# Mutating a nanobody against a bacterial peptidyl-prolyl cis-trans isomerase

The target was a bacterial peptidyl-prolyl cis-trans isomerase: MSKMYTSPPELRIDPAKNYTATLQTNKGEVEVEFFPADAPNTVNNFVCLAEDGYFDETPFHRIVKGFVIQGGDPTGTGSGGPGYQFNDETVTRDYERGILAMANAGPNTNGSQFFIVLDDLRGRLPKNYTIFGRVTGGLDVVDAIAETPTASGRSGEKSTPTEPVTLEKVTVSES

The starting nanobody, numbered sequentially and not by an antibody scheme: DVQLQASGGGSVQAGGSLRLSCVASQNVSSFLSTGWYRQVPGSQRERVALIRNGRIKYAGSVEGRFTISRDNAKNSIYLQMNNLKPEDSAVYYCRALLEQFYWGQGTQVTVSS

The two are predicted to dock like this:
């Protein structure tokens, strides 16, 4: 049993229950609530990865001011994931400040990477990124992460943090 | 595939010491992170110690007593455990990150009061 994962986790959350999390970062704590009724598989994936310690000490590897902060790739390269992909879930909400959504490389390529929306992206981002939660506390911490100095990355986008910005631990609560 | 072989577990009295070793099948210098986790039956695995980018983090319950280290020449990751307590009893697993995460097999640590 060498690889941590070979397939998406089986559903173990109850979509009728409430799920919240504390994202401990080196800039402070961010509180989130999930939308398990909207995106049961995506919430289940995030919760399972979090409870397995998958996100422990993972970087926010892409920061675009006025747009998003993105993390959830333990390698920090933008190419990493859990070793599997899973399907999109229908996007029924708008990309408003504080929304949590899955990053992807096209249809049905979700792994573990996610982003937090910094500003109103209605009309600027197509509904191709599964929305699975939102920030309920610590938007000032999200902003502090977003203010991290950045340099140009591989794509030429000025988005690669030049100082550590780390998701240290995710603690999930069910109610 | 990366293979990780953990060893060094055993039984000790409270206050004692153990050193866990995890030998990798390839250069440990290529790993983006390495760490030790432990599991008590019926519980989730919990992080004990982690190395990433030269930074080390410990669980609060072991800080000051446990030391993680890496020996690139021996392709090994170590956990030195001092002043052991009964609540440190668990199966200990090493973990490494390359293109994805890999686990070693567990080694049992039992601390008697």
């Amino acid at each position: 049993m060498s690889k941590m994962y070979t397939s998406p986790p089986e559903l173990r959350i109850d979509p009728a229950k409430n799920y919240t999390a504390t994202l401990q970062t080196n800039k402070g704590e961010v509180e989130v609530e999930f939308f398990p009724a909207d995106a049961p598989n995506t919430v289940n994936n995030f919760v399972c990865l979090a409870e397995d310690g998958y996100f422990d000490e993972t970087p926010f590897h892409r920061i675009v001011k006025g747009f998003v902060i993105q993390g959830g790739d333990p390698t920090g390269t933008g190419s990493g994931g859990p070793g599997y992909q899973f399907n999109d879930e229908t996007v029924t909400r708008d990309y408003e400040r504080g929304i949590l959504a899955m990053a992807n490389a096209g249809p049905n390529t979700n792994g573990s990477q996610f982003f937090i929306v910094l500003d109103d992206l209605r009309g600027r981002l197509p509904k191709n990124y599964t929305i699975f939660g939102r920030v309920t506390g610590g938007l000032d911490v999200v902003d502090a992460i977003a203010e991290t100095p950045t340099a140009s990355g591989r794509s030429g986008e000025k988005s690669t943090p030049t100082e550590p910005v780390t998701l240290e631990k995710v603690t999930v609560s069910e109610s | 595939d990366v293979q990780l072989q953990a060893s060094g577990g055993g039984s000790v009295q409270a206050g004692g010491s153990l050193r866990l070793s995890c030998v990798a099948s390839q250069n440990v210098s290529s790993f983006l992170s390495t760490g030790w986790y432990r599991q008590v039956p019926g519980s989730q695995r919990e992080r004990v110690a982690l190395i990433r980018n030269g930074r080390i983090k410990y669980a609060g319950s072991v800080e000051g007593r446990f030391t993680i280290s890496r020996d690139n020449a021996k392709n090994s990751i170590y956990l030195q455990m001092n002043n052991l307590k009964p609540e440190d009893s668990a199966v200990y697993y090493c973990r490494a990150l390359l293109e994805q995460f890999y686990w070693g097999q567990g080694t049992q640590v039992t601390v008697s009061s």

All structures and binding outcomes here were predicted by computer, not measured at the bench.

Trial 1. F101Y added a hydroxyl to the binder's CDR3 residue Phe101, which lay against target Met4, Tyr54 and Pro74 and shared a backbone hydrogen bond with Met4. When F101Y was introduced, the predicted complex was about as tight as before, so the starting design remained the template, the best design so far. Tyr101 kept those contacts and added a hydrogen bond to the backbone of target Tyr54. That bond may only have repaid the cost of taking the hydroxyl out of water.

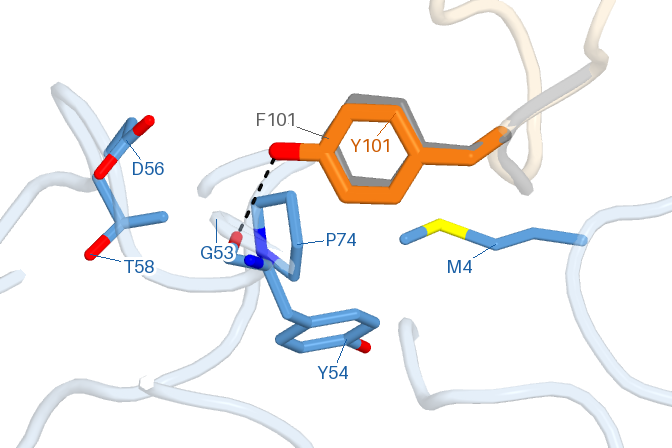
F101Y, with the old side chain gray, the new one orange, and target residues including Met4, Tyr54 and Pro74 blue. Only one of the repeated predictions is pictured each time, with dashes for its possible hydrogen bonds; a bond that most other predictions lack is treated as absent in the text.

Trial 2. R52S+K57Y+Q100Y changed two loops. In CDR2, Arg52 hydrogen-bonded to the backbone of target Pro74, and Lys57 formed salt bridges with target Glu57 and Glu168; in CDR3, Gln100 rested on target Lys3. This variant, set against the template, was predicted to be a far weaker binder. It could not be placed reliably on the target. Removing positive charges near an acidic patch may have hurt, but no single mutation could be blamed.

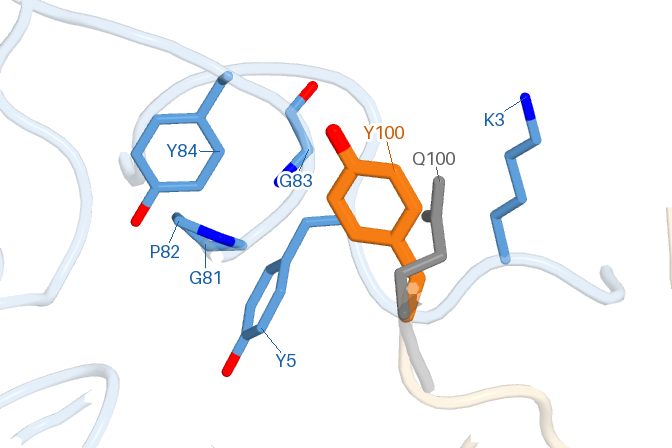
Q100Y, laid onto the template's pose, near target Lys3, Tyr5 and Gly83.

Trial 3. R95T shortened CDR3's Arg95, which hydrogen-bonded to the backbone of target Gly53. With this mutation built in, the target was expected to find the nanobody a much looser partner. No dependable binding arrangement emerged. Threonine probably lacked the reach to replace arginine's long, charged side chain.

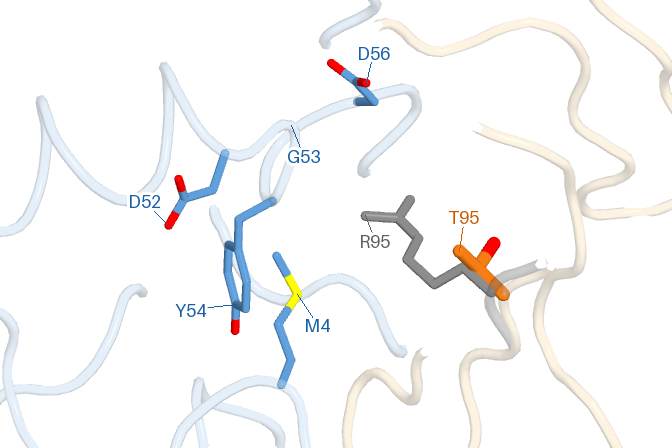
R95T, laid onto the template's pose, near target Gly53, Tyr54 and Asp56.

Trial 4. L97Q put a polar amide in place of CDR3's Leu97, which sat against target Pro74 and Thr75. When it was introduced, the modelled complex was far weaker. The nanobody's position became uncertain. A proline ring and a threonine methyl offer a nonpolar surface, which likely suited leucine better than glutamine.

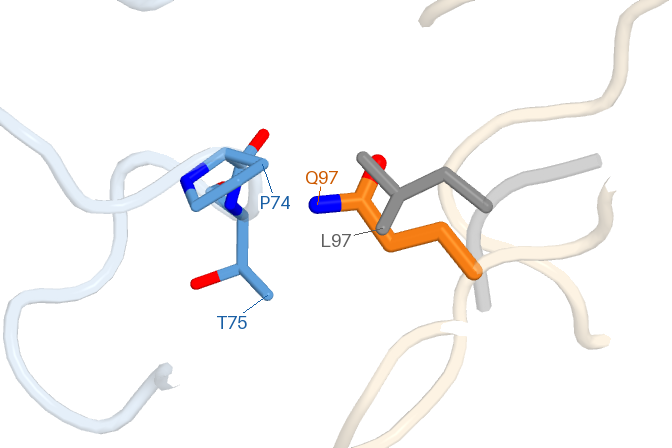
L97Q beside target Pro74 and Thr75.

Trial 5. R95Q gave the binder glutamine where Arg95 had bonded to the backbone of target Gly53. Compared with the template, the variant was a much weaker binder in the prediction. Its contacts could not be assigned with confidence. Glutamine is longer than threonine and can also donate hydrogen bonds, so arginine's full length or its charge seemed to matter.

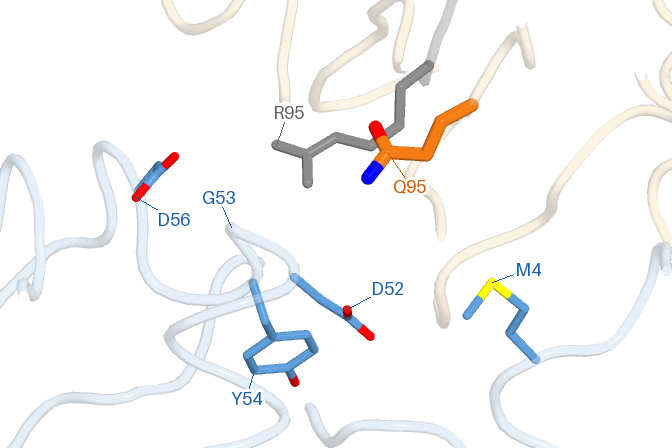
R95Q near target Asp52, Gly53 and Asp56.

Trial 6. R52Y+R55Y+Q100R replaced binder Arg52, bonded to the backbone of target Pro74; Arg55, a CDR2 residue with no steady contact; and Gln100, which touched target Lys3. The target was predicted to find this nanobody a far looser partner. The model settled on no clear placement. Trial 2 had also altered positions 52 and 100, which cast suspicion on both without separating them.

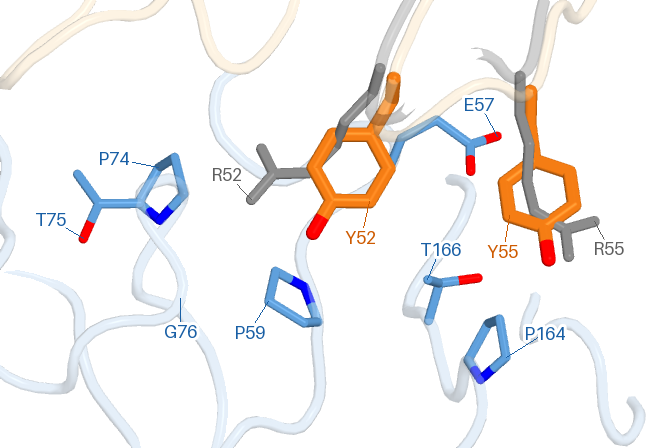
R52Y+R55Y with target residues including Glu57, Pro74 and Thr75.

Trial 7. Q100L+F101M+Y102R rewrote a stretch of CDR3. Gln100 had touched target Lys3, Phe101 target Met4, Tyr54 and Pro74, and Tyr102 target Ser2 and Lys3. When these mutations were introduced, the predicted complex was tighter, and the variant became the template. Leu100 now lay on target Gly83 and Arg102 on target Met4, while Met101 kept target Tyr54 and Pro74 but gave up Met4. In the framework, Leu4 gained a backbone hydrogen bond to target Ser2, Tyr37 packed against target Asp56, and Gln44 bonded to the backbone of target Val170; Trp103 lost its hold on target Ser2 and Met4. The benefit may have come from this broad rearrangement, and no one mutation could take the credit.

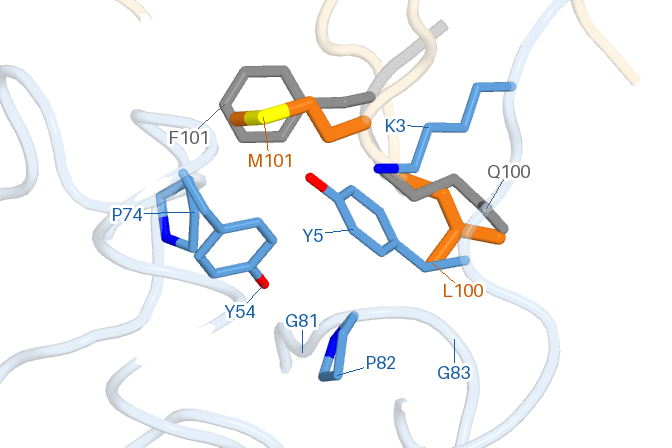
Q100L+F101M with target residues including Lys3, Tyr54, Pro74 and Gly83.

Trial 8. L50S placed a small polar residue in CDR2, where Leu50 had pressed against target Glu57. Set against the template, the variant was a stronger predicted binder and was carried forward. Ser50 hydrogen-bonded to target Glu57, binder Lys57 stopped packing against that glutamate, and binder Trp103 gained contact with target Asp52. A hydroxyl was probably a better neighbor for the carboxylate than a hydrocarbon, which can displace water without replacing its bonds.

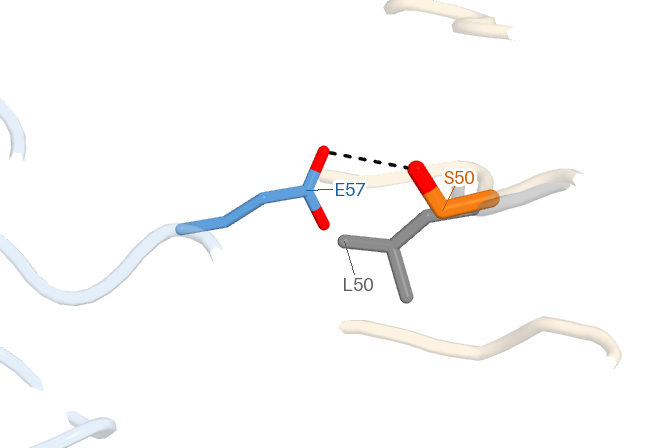
L50S beside target Glu57.

Trial 9. S33L+M101F+R102Y enlarged CDR1's Ser33, which only grazed target Glu57, and restored two original aromatics in place of Met101, on target Tyr54 and Pro74, and Arg102, on target Met4. With these built in, the target was expected to find the nanobody a much looser partner. No trustworthy structure of the complex resulted. Leucine beside a carboxylate, the returning rings, or both could have been responsible.

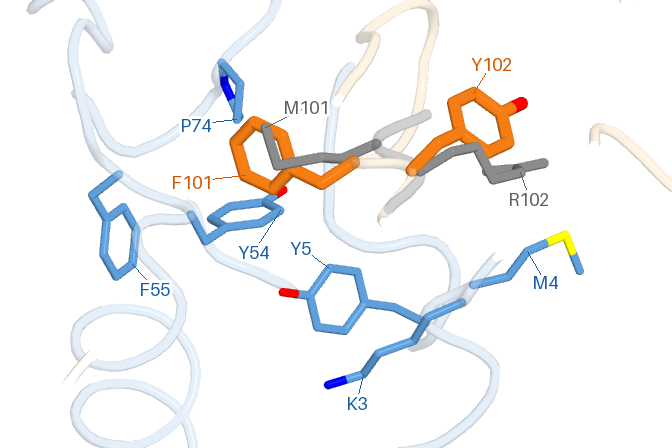
M101F+R102Y, laid onto the template's pose, near target Met4, Tyr54 and Pro74.

Trial 10. L97S trimmed the binder leucine that covered target Pro74 and Thr75. When it was introduced, the computed complex was far weaker. Where the variant would sit was unclear. Serine and glutamine differ in size but are both polar, so their shared result suggested a need for hydrophobic contact here.

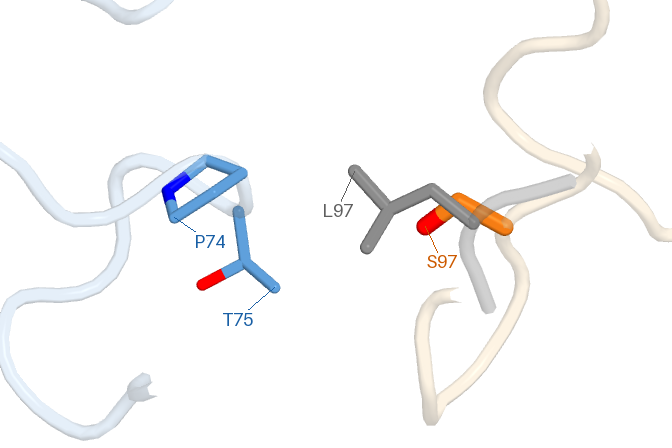
L97S, laid onto the template's pose, beside target Pro74 and Thr75.

Trial 11. S50L+M101F+R102Y reverted binder Ser50, bonded to target Glu57; Met101, against target Tyr54 and Pro74; and Arg102, against target Met4. The variant was predicted to bind far more weakly than the template. The restored residues recovered their original contacts, and binder Asp1 formed a salt bridge with target Lys3. However, binder Tyr37 stopped packing against target Asp56, and binder Gln44 lost its hydrogen bonds to the backbone of target Val170 and Val172. Leu100, the only remaining change from the start, apparently could not sustain the newer arrangement alone.

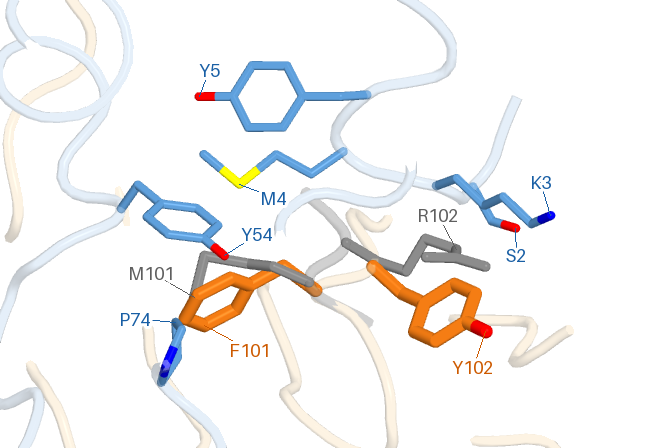
M101F+R102Y with target residues including Ser2, Lys3, Met4 and Tyr54.

Trial 12. M101Q exchanged the binder methionine on target Tyr54 and Pro74 for a polar side chain of similar length. The target was predicted to find this variant a far looser partner. Gln101 touched target Tyr54 and hydrogen-bonded to its backbone, but left Pro74, and the nanobody shifted. Binder Arg95 lost its bond to target Gly53, and Trp103 came away from target Tyr5 and Asp52. Methionine's nonpolar packing probably helped hold the surrounding contacts in register.

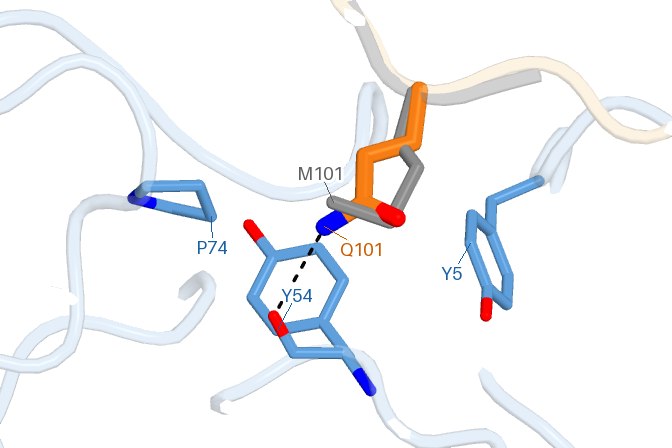
M101Q among target Tyr5, Tyr54 and Pro74.

Trial 13. R95N put a short amide in place of binder Arg95, still bonded to the backbone of target Gly53. When it was introduced, the modelled complex was much weaker. No binding geometry was reliable. Three shorter, neutral replacements had now fared alike, reinforcing the inference that reach, charge or both were needed.

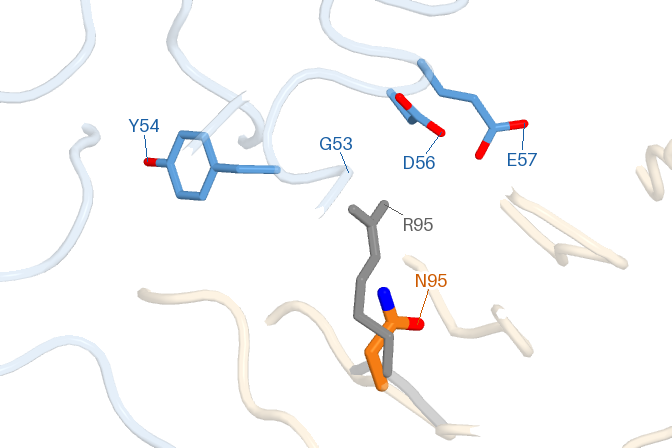
R95N, laid onto the template's pose, near target Gly53, Asp56 and Glu57.

Trial 14. L98G+E99K+M101H altered CDR3's Leu98 and Glu99, which each brushed target Thr75, and Met101, which rested on target Tyr54 and Pro74. Against the template, this variant was a far weaker predicted binder. Its interface could not be defined. Polar histidine might have behaved like glutamine at 101, although glycine's flexibility or the charge reversal could also have disturbed the loop.

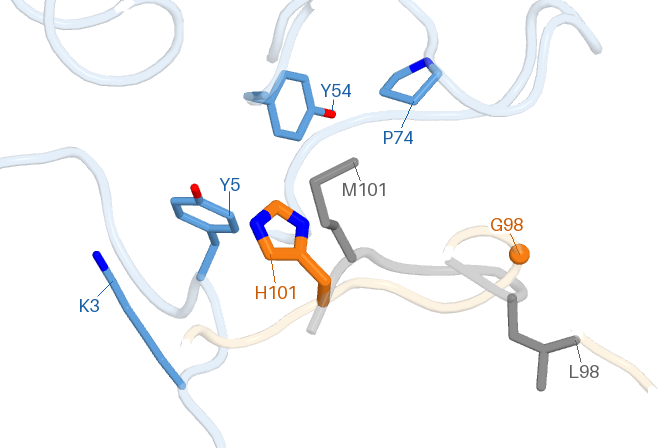
L98G+M101H, laid onto the template's pose, with target Lys3, Tyr5, Tyr54 and Pro74.

Trial 15. K57Y replaced CDR2's Lys57, which by now made only marginal contact with target Glu57. With this mutation built in, the target was expected to find the nanobody a tighter partner, and the variant became the template. Tyr57 itself had no steady contact, but binder Ser33 gained a hydrogen bond to target Glu57, and framework Arg47 packed against that glutamate and formed a salt bridge with target Glu168. The effect seemed indirect: removing lysine may have let its neighbors engage the acidic patch. K57Y had also been part of trial 2, a reminder that a group's outcome need not apply to each member.

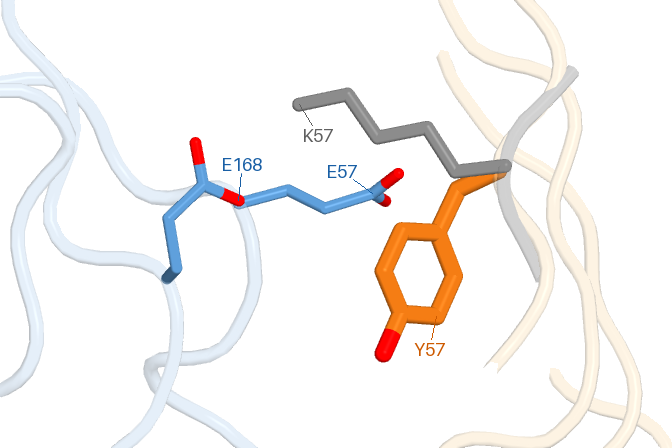
K57Y with target Glu57 and Glu168.

Trial 16. L100A cut back CDR3's Leu100, which lay on target Gly83. When it was introduced, the predicted complex was weaker, though the drop was less severe than the earlier ones. Ala100 made no lasting contact, presumably because a methyl group could not reach the target loop.

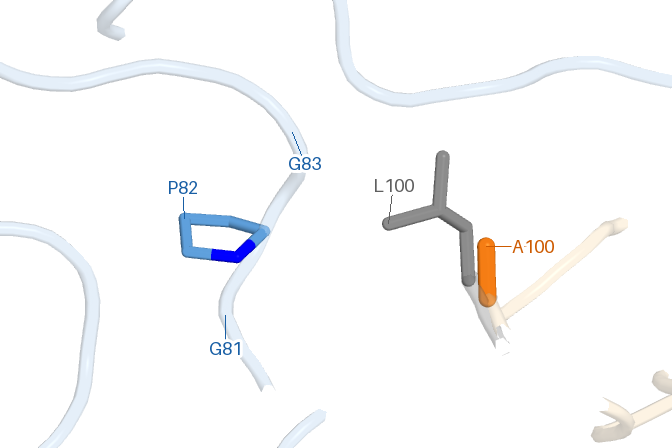
L100A near target Gly81, Pro82 and Gly83.

Trial 17. M101F alone returned phenylalanine to the site where binder Met101 met target Tyr54 and Pro74. Set against the template, the variant was computed to be a much weaker binder. It had no well-defined position on the target. Phenylalanine and tyrosine had both fitted the starting interface, so the rearranged one may have required methionine's slimmer, more flexible chain.

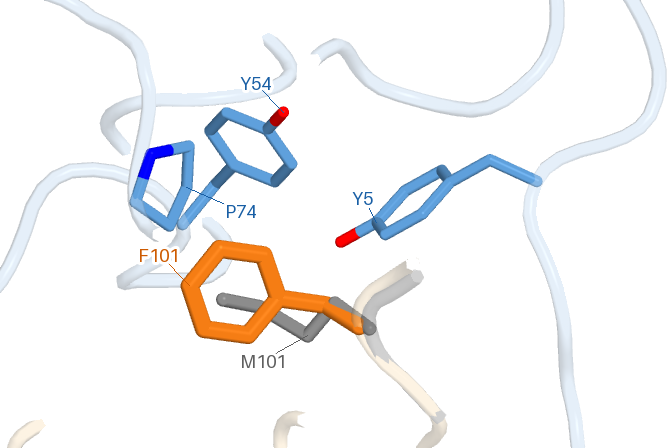
M101F, laid onto the template's pose, among target Tyr5, Tyr54 and Pro74.

Trial 18. L97S+M101Q+R102V replaced binder Leu97, on target Pro74 and Thr75; Met101, on target Tyr54 and Pro74; and Arg102, on target Met4. The target was predicted to find this nanobody a far looser partner. No convincing complex emerged. L97S and M101Q had each been very damaging alone and probably sufficed here, leaving valine's effect unknown.

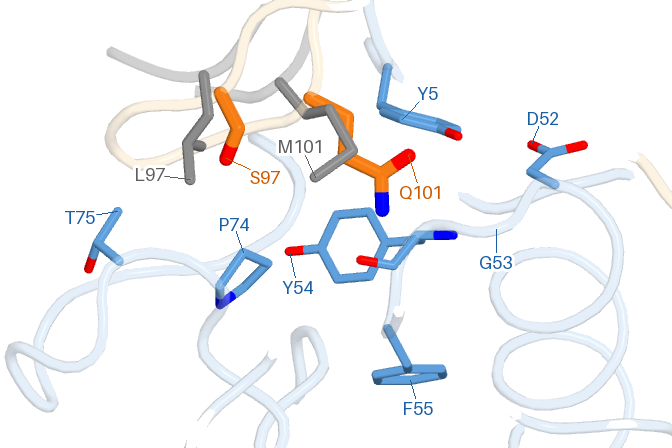
L97S+M101Q, laid onto the template's pose, near target Tyr54, Pro74 and Thr75.

The best design came from trial 15, carried L50S+K57Y+Q100L+F101M+Y102R, and was predicted to bind far better than the start, with a confidently modelled interface: DVQLQASGGGSVQAGGSLRLSCVASQNVSSFLSTGWYRQVPGSQRERVASIRNGRIYYAGSVEGRFTISRDNAKNSIYLQMNNLKPEDSAVYYCRALLELMRWGQGTQVTVSS

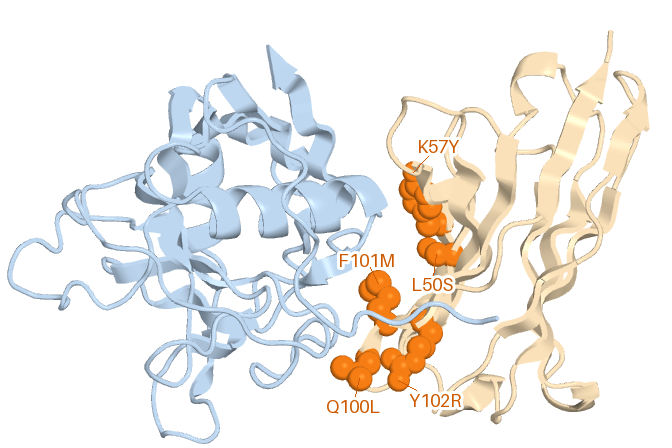
The final complex, with the target pale blue, the binder pale orange, and side chains that differ from the start as orange spheres.

For this target, the predictions favored nonpolar CDR3 side chains of the right shape: Leu97 on target Pro74 and Thr75, flexible Met101 on target Tyr54 and Pro74, and Leu100, long enough to reach target Gly83. They also favored a long, positive residue at binder position 95, where arginine bonded to the backbone of target Gly53 and, in the final design, formed a salt bridge with target Glu57.

Around the target's acidic Glu57 and Glu168, the favored design offered small hydroxyls at Ser33 and Ser50 and a positive charge at Arg47, with tyrosine preferred to lysine at binder position 57. Binder Arg52 and Arg102 and the framework's Tyr37, Gln44 and Trp103 also made contacts, although none was tested alone.

The predictions argued against shorter neutral residues at binder position 95, polar ones at 97, alanine at 100 and leucine at 50. Once the interface had rearranged, they also disfavored both polar glutamine and bulky phenylalanine at 101.